# A helical minibinder against a bacterial DUF5655 protein

The starting design was a 78-residue helical minibinder that laid its first and fourth helices across the strands and neighbouring loops of a bacterial DUF5655 domain-containing protein.

Target sequence: MTSARGERILLEQYFSGRDLRSRELFDRVRSAIESIGPATMRVRRSQVAFRRRVAFAWTWLPGQYLRGDVAPLVLTIDLHRRDESPRWKEVVEPRPGRFTHHLELRSVADIDEQVLAWLVEAWGHAG

Starting binder sequence: DLDRIEFAFAHYFEAFLDEMESADLSGEERAEVSRISGEIRRLARAGDYPAALSLAIPAIRRFSPELRPHLPRLESLQ

Folding the sequences together gives this model.
């Protein structure tokens, strides 16, 4: 069982030794999600998930295997439609009508009103 | 498109490893997962992401209920 203190320790371990920008971006995403409404956070080895009844957003660190100018953080959002924004790095339909959208985040400015609107939409479907 | 293959591999291979850590595998299955994962990692570190993905796809199909729905996308990148 993971307590709030245990989750914080897991989160610190998750970012240990990583690009400092990754933690800054993550904290900003977490704050944005918290501003929307109730959600729980689950720290796994490779990603952090945000959920209500089901998970609707995730963050992960692409730089574990890649070199060069790699985005410090990816935000993944589950929407019930294929969004056509050119900002998505990748959009996948793993099940009919469910679309996983991957957004590379490089600065806190990337977490703007549009990202908040996508998170609100995903949060709304997850309850 | 090599950039998309690299991106997909980075995401799905780590997700596979996460799932396998908590999976209820027999000793034989865990040994096989460990061996396959080692080879996939070796190819990825050598920069051969197409080869790494081509090994990861059968592993996901065999061992990963959580990631099987993503196989059509992964197969489309081959």
């Amino acid at each position: 069982m993971t307590s709030a203190r245990g989750e914080r320790i897991l989160l610190e371990q998750y970012f240990s030794g990583r690009d400092l920008r990754s933690r800054e971006l993550f904290d900003r995403v977490r704050s944005a999600i918290e501003s929307i409404g109730p959600a729980t956070m689950r720290v796994r080895r490779s990603q952090v998930a945000f959920r209500r009844r089901v998970a609707f957003a995730w963050t992960w660190l692409p730089g574990q295997y890649l070199r060069g100018d790699v985005a410090p953080l990816v935000l993944t959002i589950d929407l019930h439609r294929r969004d056509e924004s050119p900002r998505w790095k990748e959009v996948v339909e793993p099940r009919p009508g469910r679309f996983t959208h991957h957004l590379e985040l490089r600065s806190v400015a990337d977490i703007d009103e549009q990202v908040l609107a996508w998170l609100v939409e995903a949060w709304g479907h997850a309850g | 498109d090599l950039d998309r293959i690299e991106f997909a591999f980075a995401h799905y291979f780590e997700a596979f490893l996460d799932e396998m850590e908590s999976a209820d595998l027999s000793g034989e299955e865990r040994a096989e997962v460990s061996r396959i994962s080692g080879e996939i990692r070796r190819l990825a570190r050598a920069g051969d992401y197409p080869a790494a993905l081509s090994l990861a796809i059968p592993a996901i199909r065999r061992f990963s209920p959580e990631l099987r729905p993503h196989l059509p996308r992964l197969e489309s990148l081959q």

Helix 1 supplied most of the interface. Its F7 and H11 rested on the target's strands around W60 and H102, its A10 and F13 met the target's L66 and Y65, and its D18 lay against the target's R44–S46 loop. Helix 4 covered the target's E90, V92 and P94.

All structures here were modelled, and every verdict on binding is a prediction drawn from them, not a measurement. Each candidate was made by mutating the template, meaning the best binder so far.

## The binder's helices against the target's face

The first candidate carried F13I, replacing a helix 1 ring that leaned on the target's Y65. The mutation was predicted to diminish binding sharply, and the binder could no longer be placed reliably. Isoleucine is shorter and branches close to the backbone, so it may have lacked the reach to cover the tyrosine.

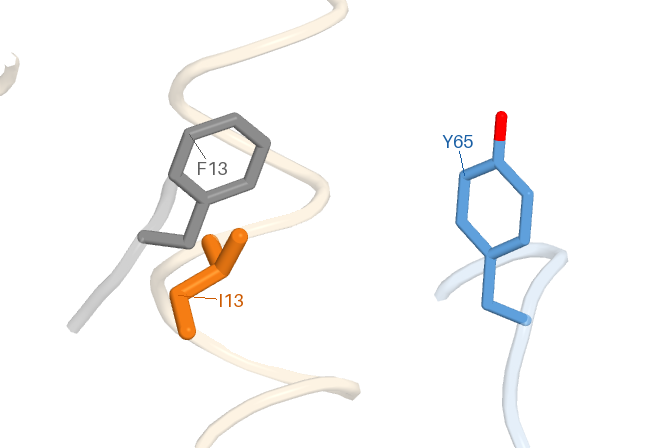
The F13I site beside the target's Y65, with the old side chain in gray, the new one in orange and the target residue in blue. Each close-up shows one of several predicted models, with close polar atoms joined by dashes; some don't hold up in repeat predictions, and the text doesn't count them.

The next candidate combined F7W, H70I and R73N. F7 had nestled among the target's W60, V74, K89 and H102. On helix 4, H70 had touched the target's P94, while R73 had formed a salt bridge with the target's E90 and lain against its V92. Predicted binding fell steeply, leaving no trustworthy pose. Tryptophan may have overfilled the F7 site, but the effects of the three mutations could not be separated.

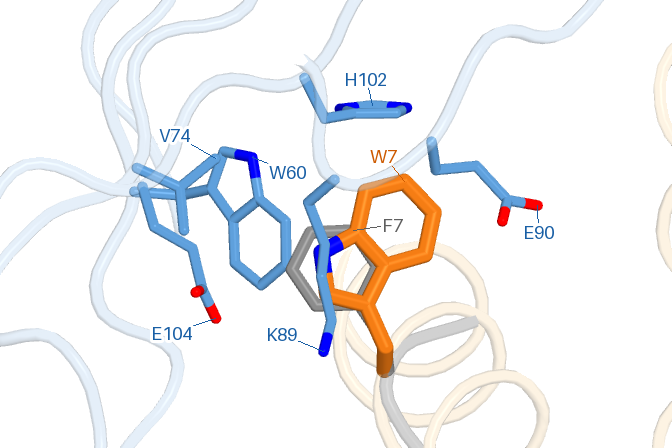
F7W, laid onto the template's pose, among the target's W60, V74, K89, E90, H102 and E104.

A10W put the largest side chain where a helix 1 alanine had touched the target's L66. This was predicted to diminish binding greatly, and no convincing complex emerged. The helix probably passed too close to the target here to admit an indole ring.

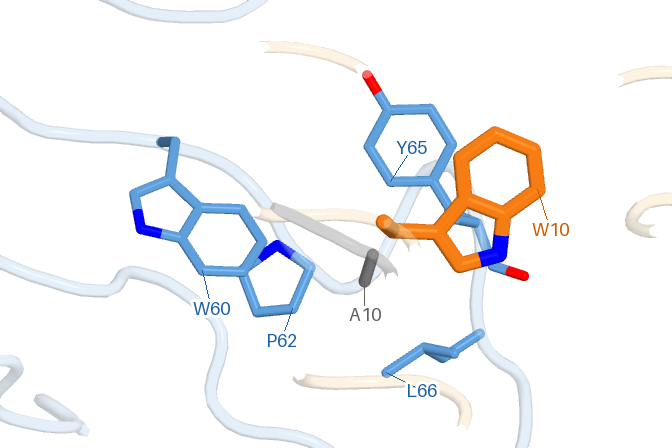
A10W with the target's W60, P62, Y65 and L66.

R4N changed an arginine early in helix 1 that only grazed the target's E90. Computed binding dropped heavily, and the binder's position became uncertain. So faint a contact does not explain so large a loss, although weaker attraction to the glutamate may have contributed.

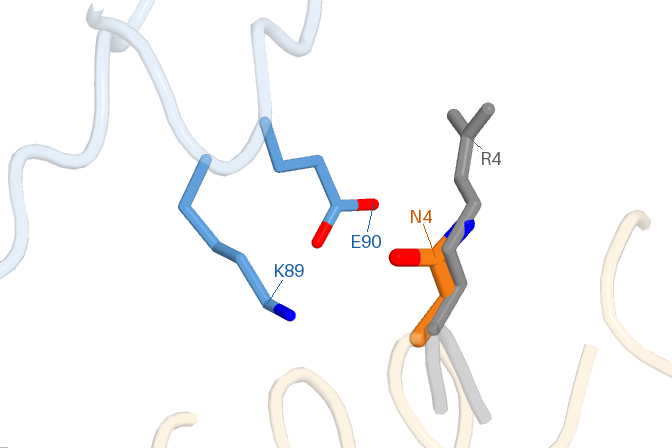
R4N near the target's K89 and E90.

## The patch around the target's V92

Still working from the starting design, R73F exchanged the arginine on the target's E90 and V92 for an aromatic ring. It was predicted to boost binding strongly, and this candidate became the template. The salt bridge was gone, but F73 packed against both target residues, and the binder's R41 gained contact with the target's Y65. A flat, nonpolar ring probably covered the valine and the glutamate's carbon chain better than a flexible, charged side chain had.

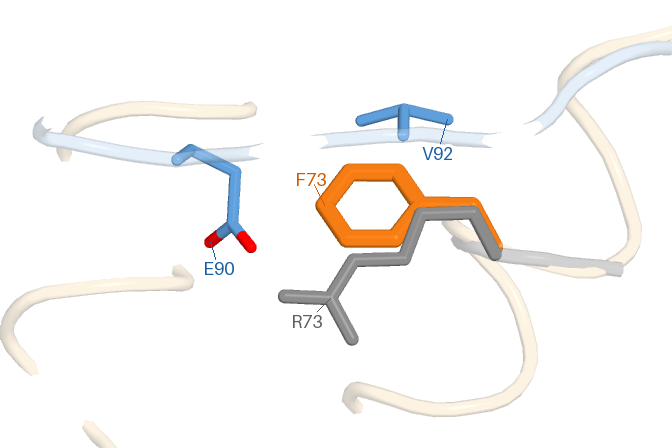
R73F against the target's E90 and V92.

D3E, Y12A and H70F came together. D3 had paired with the target's K89, Y12 had brushed the target's V92, and H70 had rested on the target's P94. The set was predicted to diminish binding severely and gave no dependable pose. Removing the large Y12 side chain might have loosened the binder's own packing, though no single mutation could be blamed.

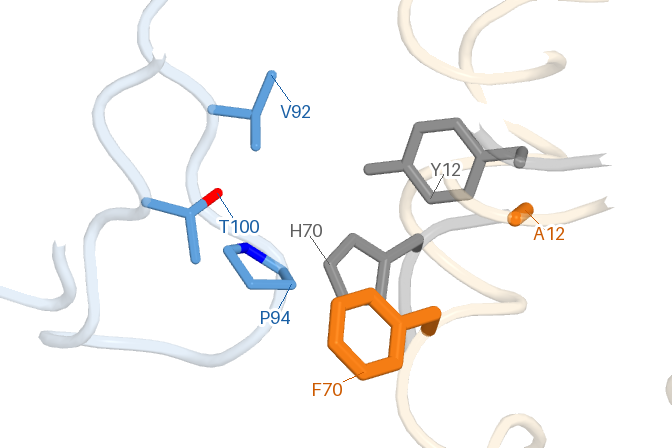
H70F and Y12A with the target's V92, P94 and T100.

## The target's arginine-rich loop and its strands

D18Y replaced an aspartate that hydrogen-bonded to the target's R44 and S46 and formed a salt bridge with its R45. A large loss of predicted binding followed, with no clear placement for the binder. A compact carboxylate suits a positively charged loop with exposed backbone, and a bulky, neutral tyrosine probably matched neither the charge nor the space.

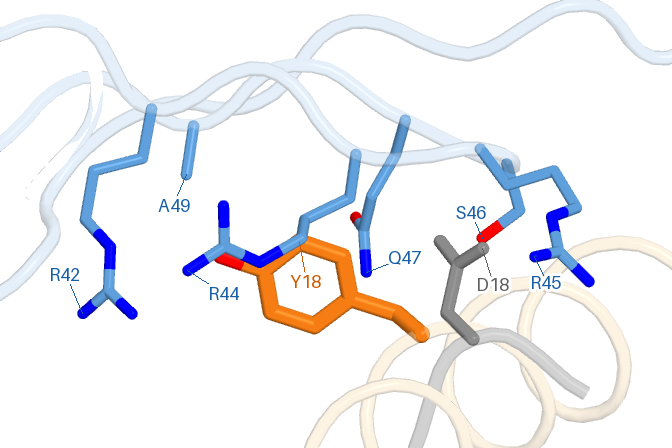
D18Y beside the target's R42, R44, R45, S46, Q47 and A49.

Another candidate joined R4F, E14Y and H70V. In the template, R4 made a salt bridge with the target's E90, E14 engaged the target's R45, S46 and Y65, and H70 sat on the target's P94. Together the mutations were predicted to diminish binding substantially. The binder shifted, with Y14 against the target's S46, Q47 and W60, while F4 and V70 made only glancing contact. F7 and A8 gained backbone hydrogen bonds to the target's E90, but D3, A10 and D18 lost contacts with the target's K89, L66 and R45, respectively. Bulk at position 14 may have displaced helix 1, though the other mutations could also have done so.

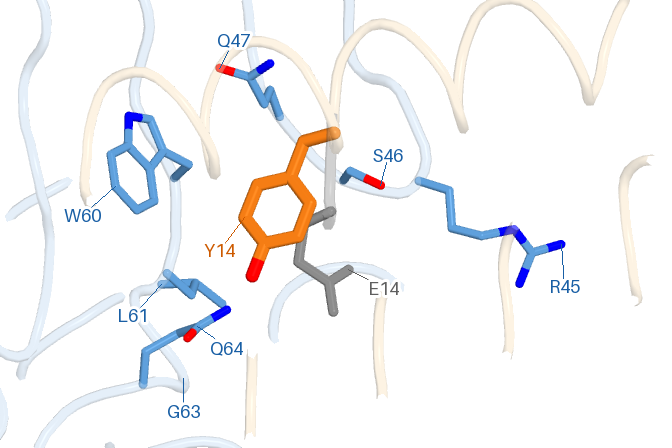
E14Y with the target's R45, S46, Q47, W60, L61, G63 and Q64.

F73E placed an acid where the ring had covered the target's E90 and V92. Binding was predicted to diminish drastically, and the model offered no reliable arrangement. Glutamate likely gave up the nonpolar cover while also repelling the target's E90.

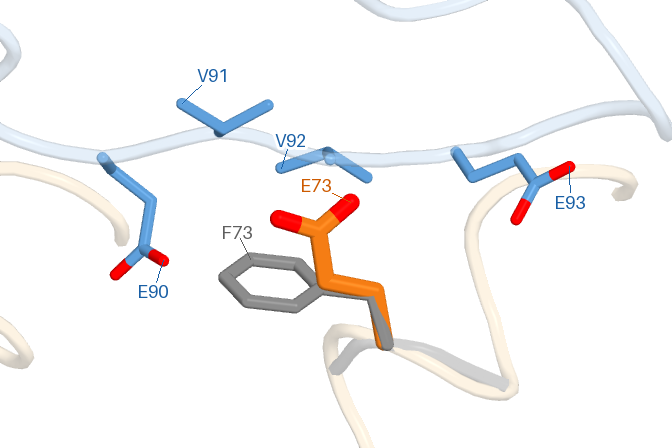
F73E, laid onto the template's pose, beside the target's E90, V91, V92 and E93.

H11Y, E21D and S22E all lay along helix 1. H11 had packed against the target's W60, while E21 and S22 had only skimmed the target's R45 and R44, respectively. This trio was predicted to boost binding and joined F73 in the template. Y11 lay against the target's W60 and H102 and hydrogen-bonded to its W58. D21 formed a salt bridge with the target's R45, and E22 did likewise with the target's R42 and R44. Both fuller aromatic packing and better charge pairing were plausible causes, and neither was isolated.

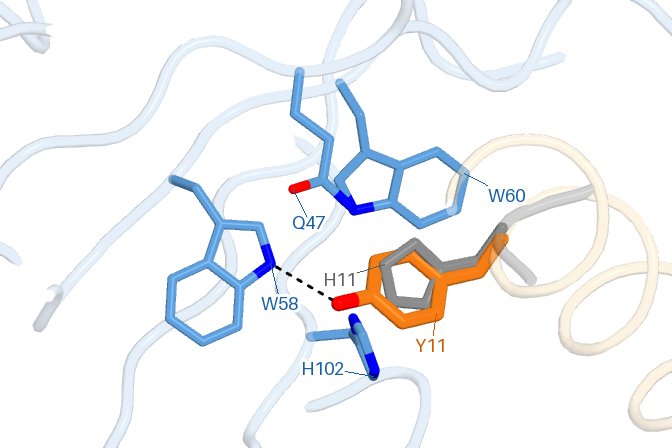
H11Y among the target's Q47, W58, W60 and H102.

E14G removed a side chain that had packed against the target's S46 and Y65 and hydrogen-bonded to that tyrosine. Predicted binding rose, and the mutation was carried forward. G14 kept the backbone hydrogen bond to the target's S46, while E6, F7 and L17 gained contacts with the target's L66, E104 and Y65, respectively. In exchange, F9 left the target's Y65, and D18 gave up some contact with the target's R45 and S46. Glycine usually destabilizes a helix, but here the freed space may have let helix 1 settle more comfortably.

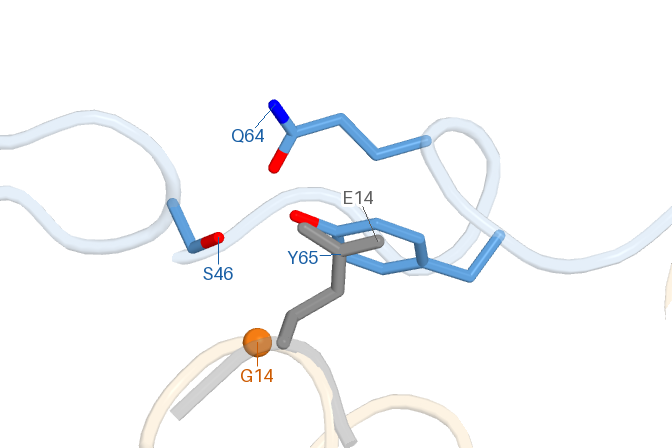
E14G next to the target's S46, Q64 and Y65.

## The flanks near the target's P94 and R67

E6R, H70Y and F73Y were tried together. E6 had touched the target's L66, H70 its P94, and F73 its E90 and V92. Predicted binding was essentially unchanged, so the template stayed. R6 added a hydrogen bond to the backbone of the target's R67, and Y70 spread over the target's V92, P94 and T100, hydrogen-bonding to the last. Y73 kept the ring's packing and hydrogen-bonded to the target's E90. The new bonds may simply have replaced equally good ones with water.

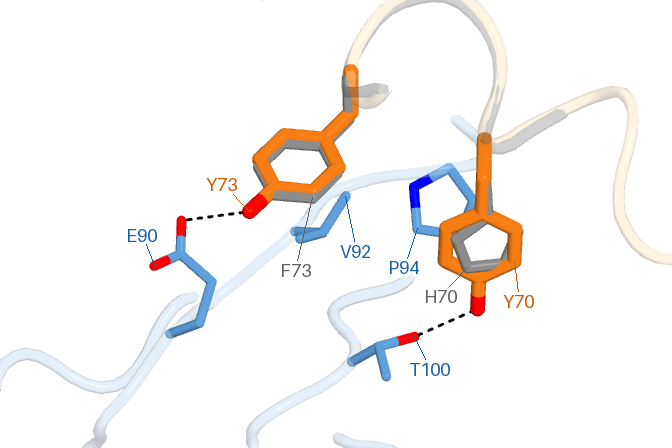
H70Y and F73Y with the target's E90, V92, P94 and T100.

A46D altered a helix 2 alanine that scarcely reached the target's R67. It made no appreciable difference to predicted binding and was not kept. D46 found no lasting partner, which suggests that an acid near an arginine adds little unless the geometry lets them pair.

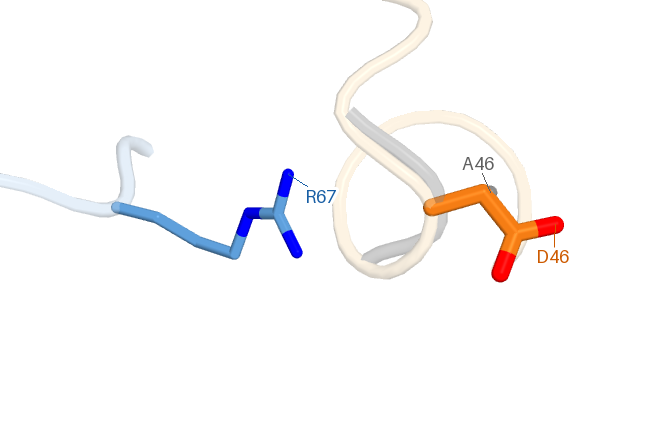
A46D near the target's R67.

D3E, E6R and Y11F changed residues that met the target's K89, its L66, and its W60 and H102, respectively. Binding was predicted to hold steady, and the template was retained. E3 preserved the salt bridge but approached the like-charged target residue E104, and R6 again reached the backbone of the target's R67. F11 packed as tyrosine had, hinting that the ring mattered more than its hydroxyl.

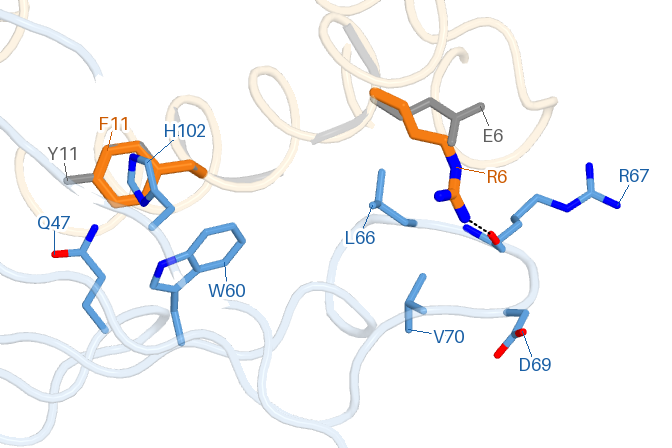
Y11F and E6R with the target's Q47, W60, L66, R67, D69, V70 and H102.

G47W enlarged a binder loop residue that had only fleeting contact with the target's R67. Computed binding stayed about level, and the mutation was set aside. W47 lay on the target's R67 and G68, and F9 regained the target's Y65. Such peripheral packing may have been too exposed to add much.

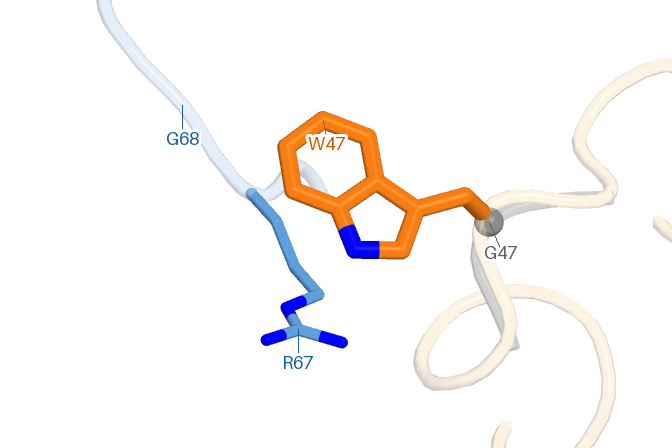
G47W beside the target's R67 and G68.

F13R replaced the ring on the target's Y65 with a long, charged side chain. It was predicted neither to boost nor to diminish binding noticeably, and F13 remained. R13 still packed against the tyrosine, and the binder's R41 no longer sat close to the like-charged target residue R45. Alongside F13I, this suggested that reach mattered more than aromaticity, although the two were tested on different templates.

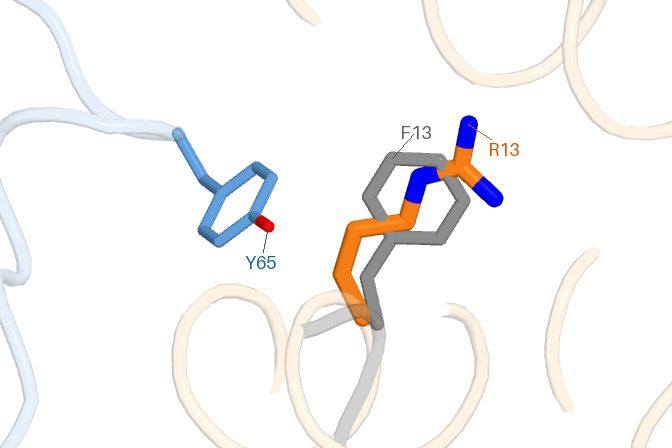
F13R against the target's Y65.

## The interface as a whole

The best design overall carried H11Y, E14G, E21D, S22E and R73F, which together were predicted to boost binding greatly over the start.

Final binder sequence: DLDRIEFAFAYYFGAFLDEMDEADLSGEERAEVSRISGEIRRLARAGDYPAALSLAIPAIRRFSPELRPHLPFLESLQ

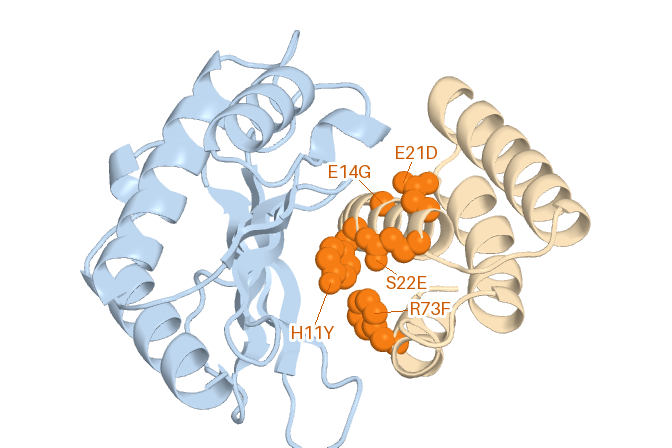
The final complex, with the target in pale blue, the binder in pale orange and the side chains that differ from the start as orange spheres.

The predictions favor a binder whose first helix lies close to the target, with aromatic rings at positions 7 and 11 over the target's W60 and H102. They favor small residues at binder positions 10 and 14, and a side chain at 13 long enough to cover the target's Y65. Acids at binder positions 18, 21 and 22 suit the target's R42, R44 and R45, while the binder's D3 and R4 complement the target's K89 and E90. On helix 4, the clearest preference is an aromatic ring at position 73 over the target's E90 and V92.

The same predictions argue against bulk at binder position 10 and probably 14, a short branched residue at 13, an acid at 73, and giving up R4 or D18. Extra contacts near the target's R67 and T100 were tolerated but brought no predicted gain.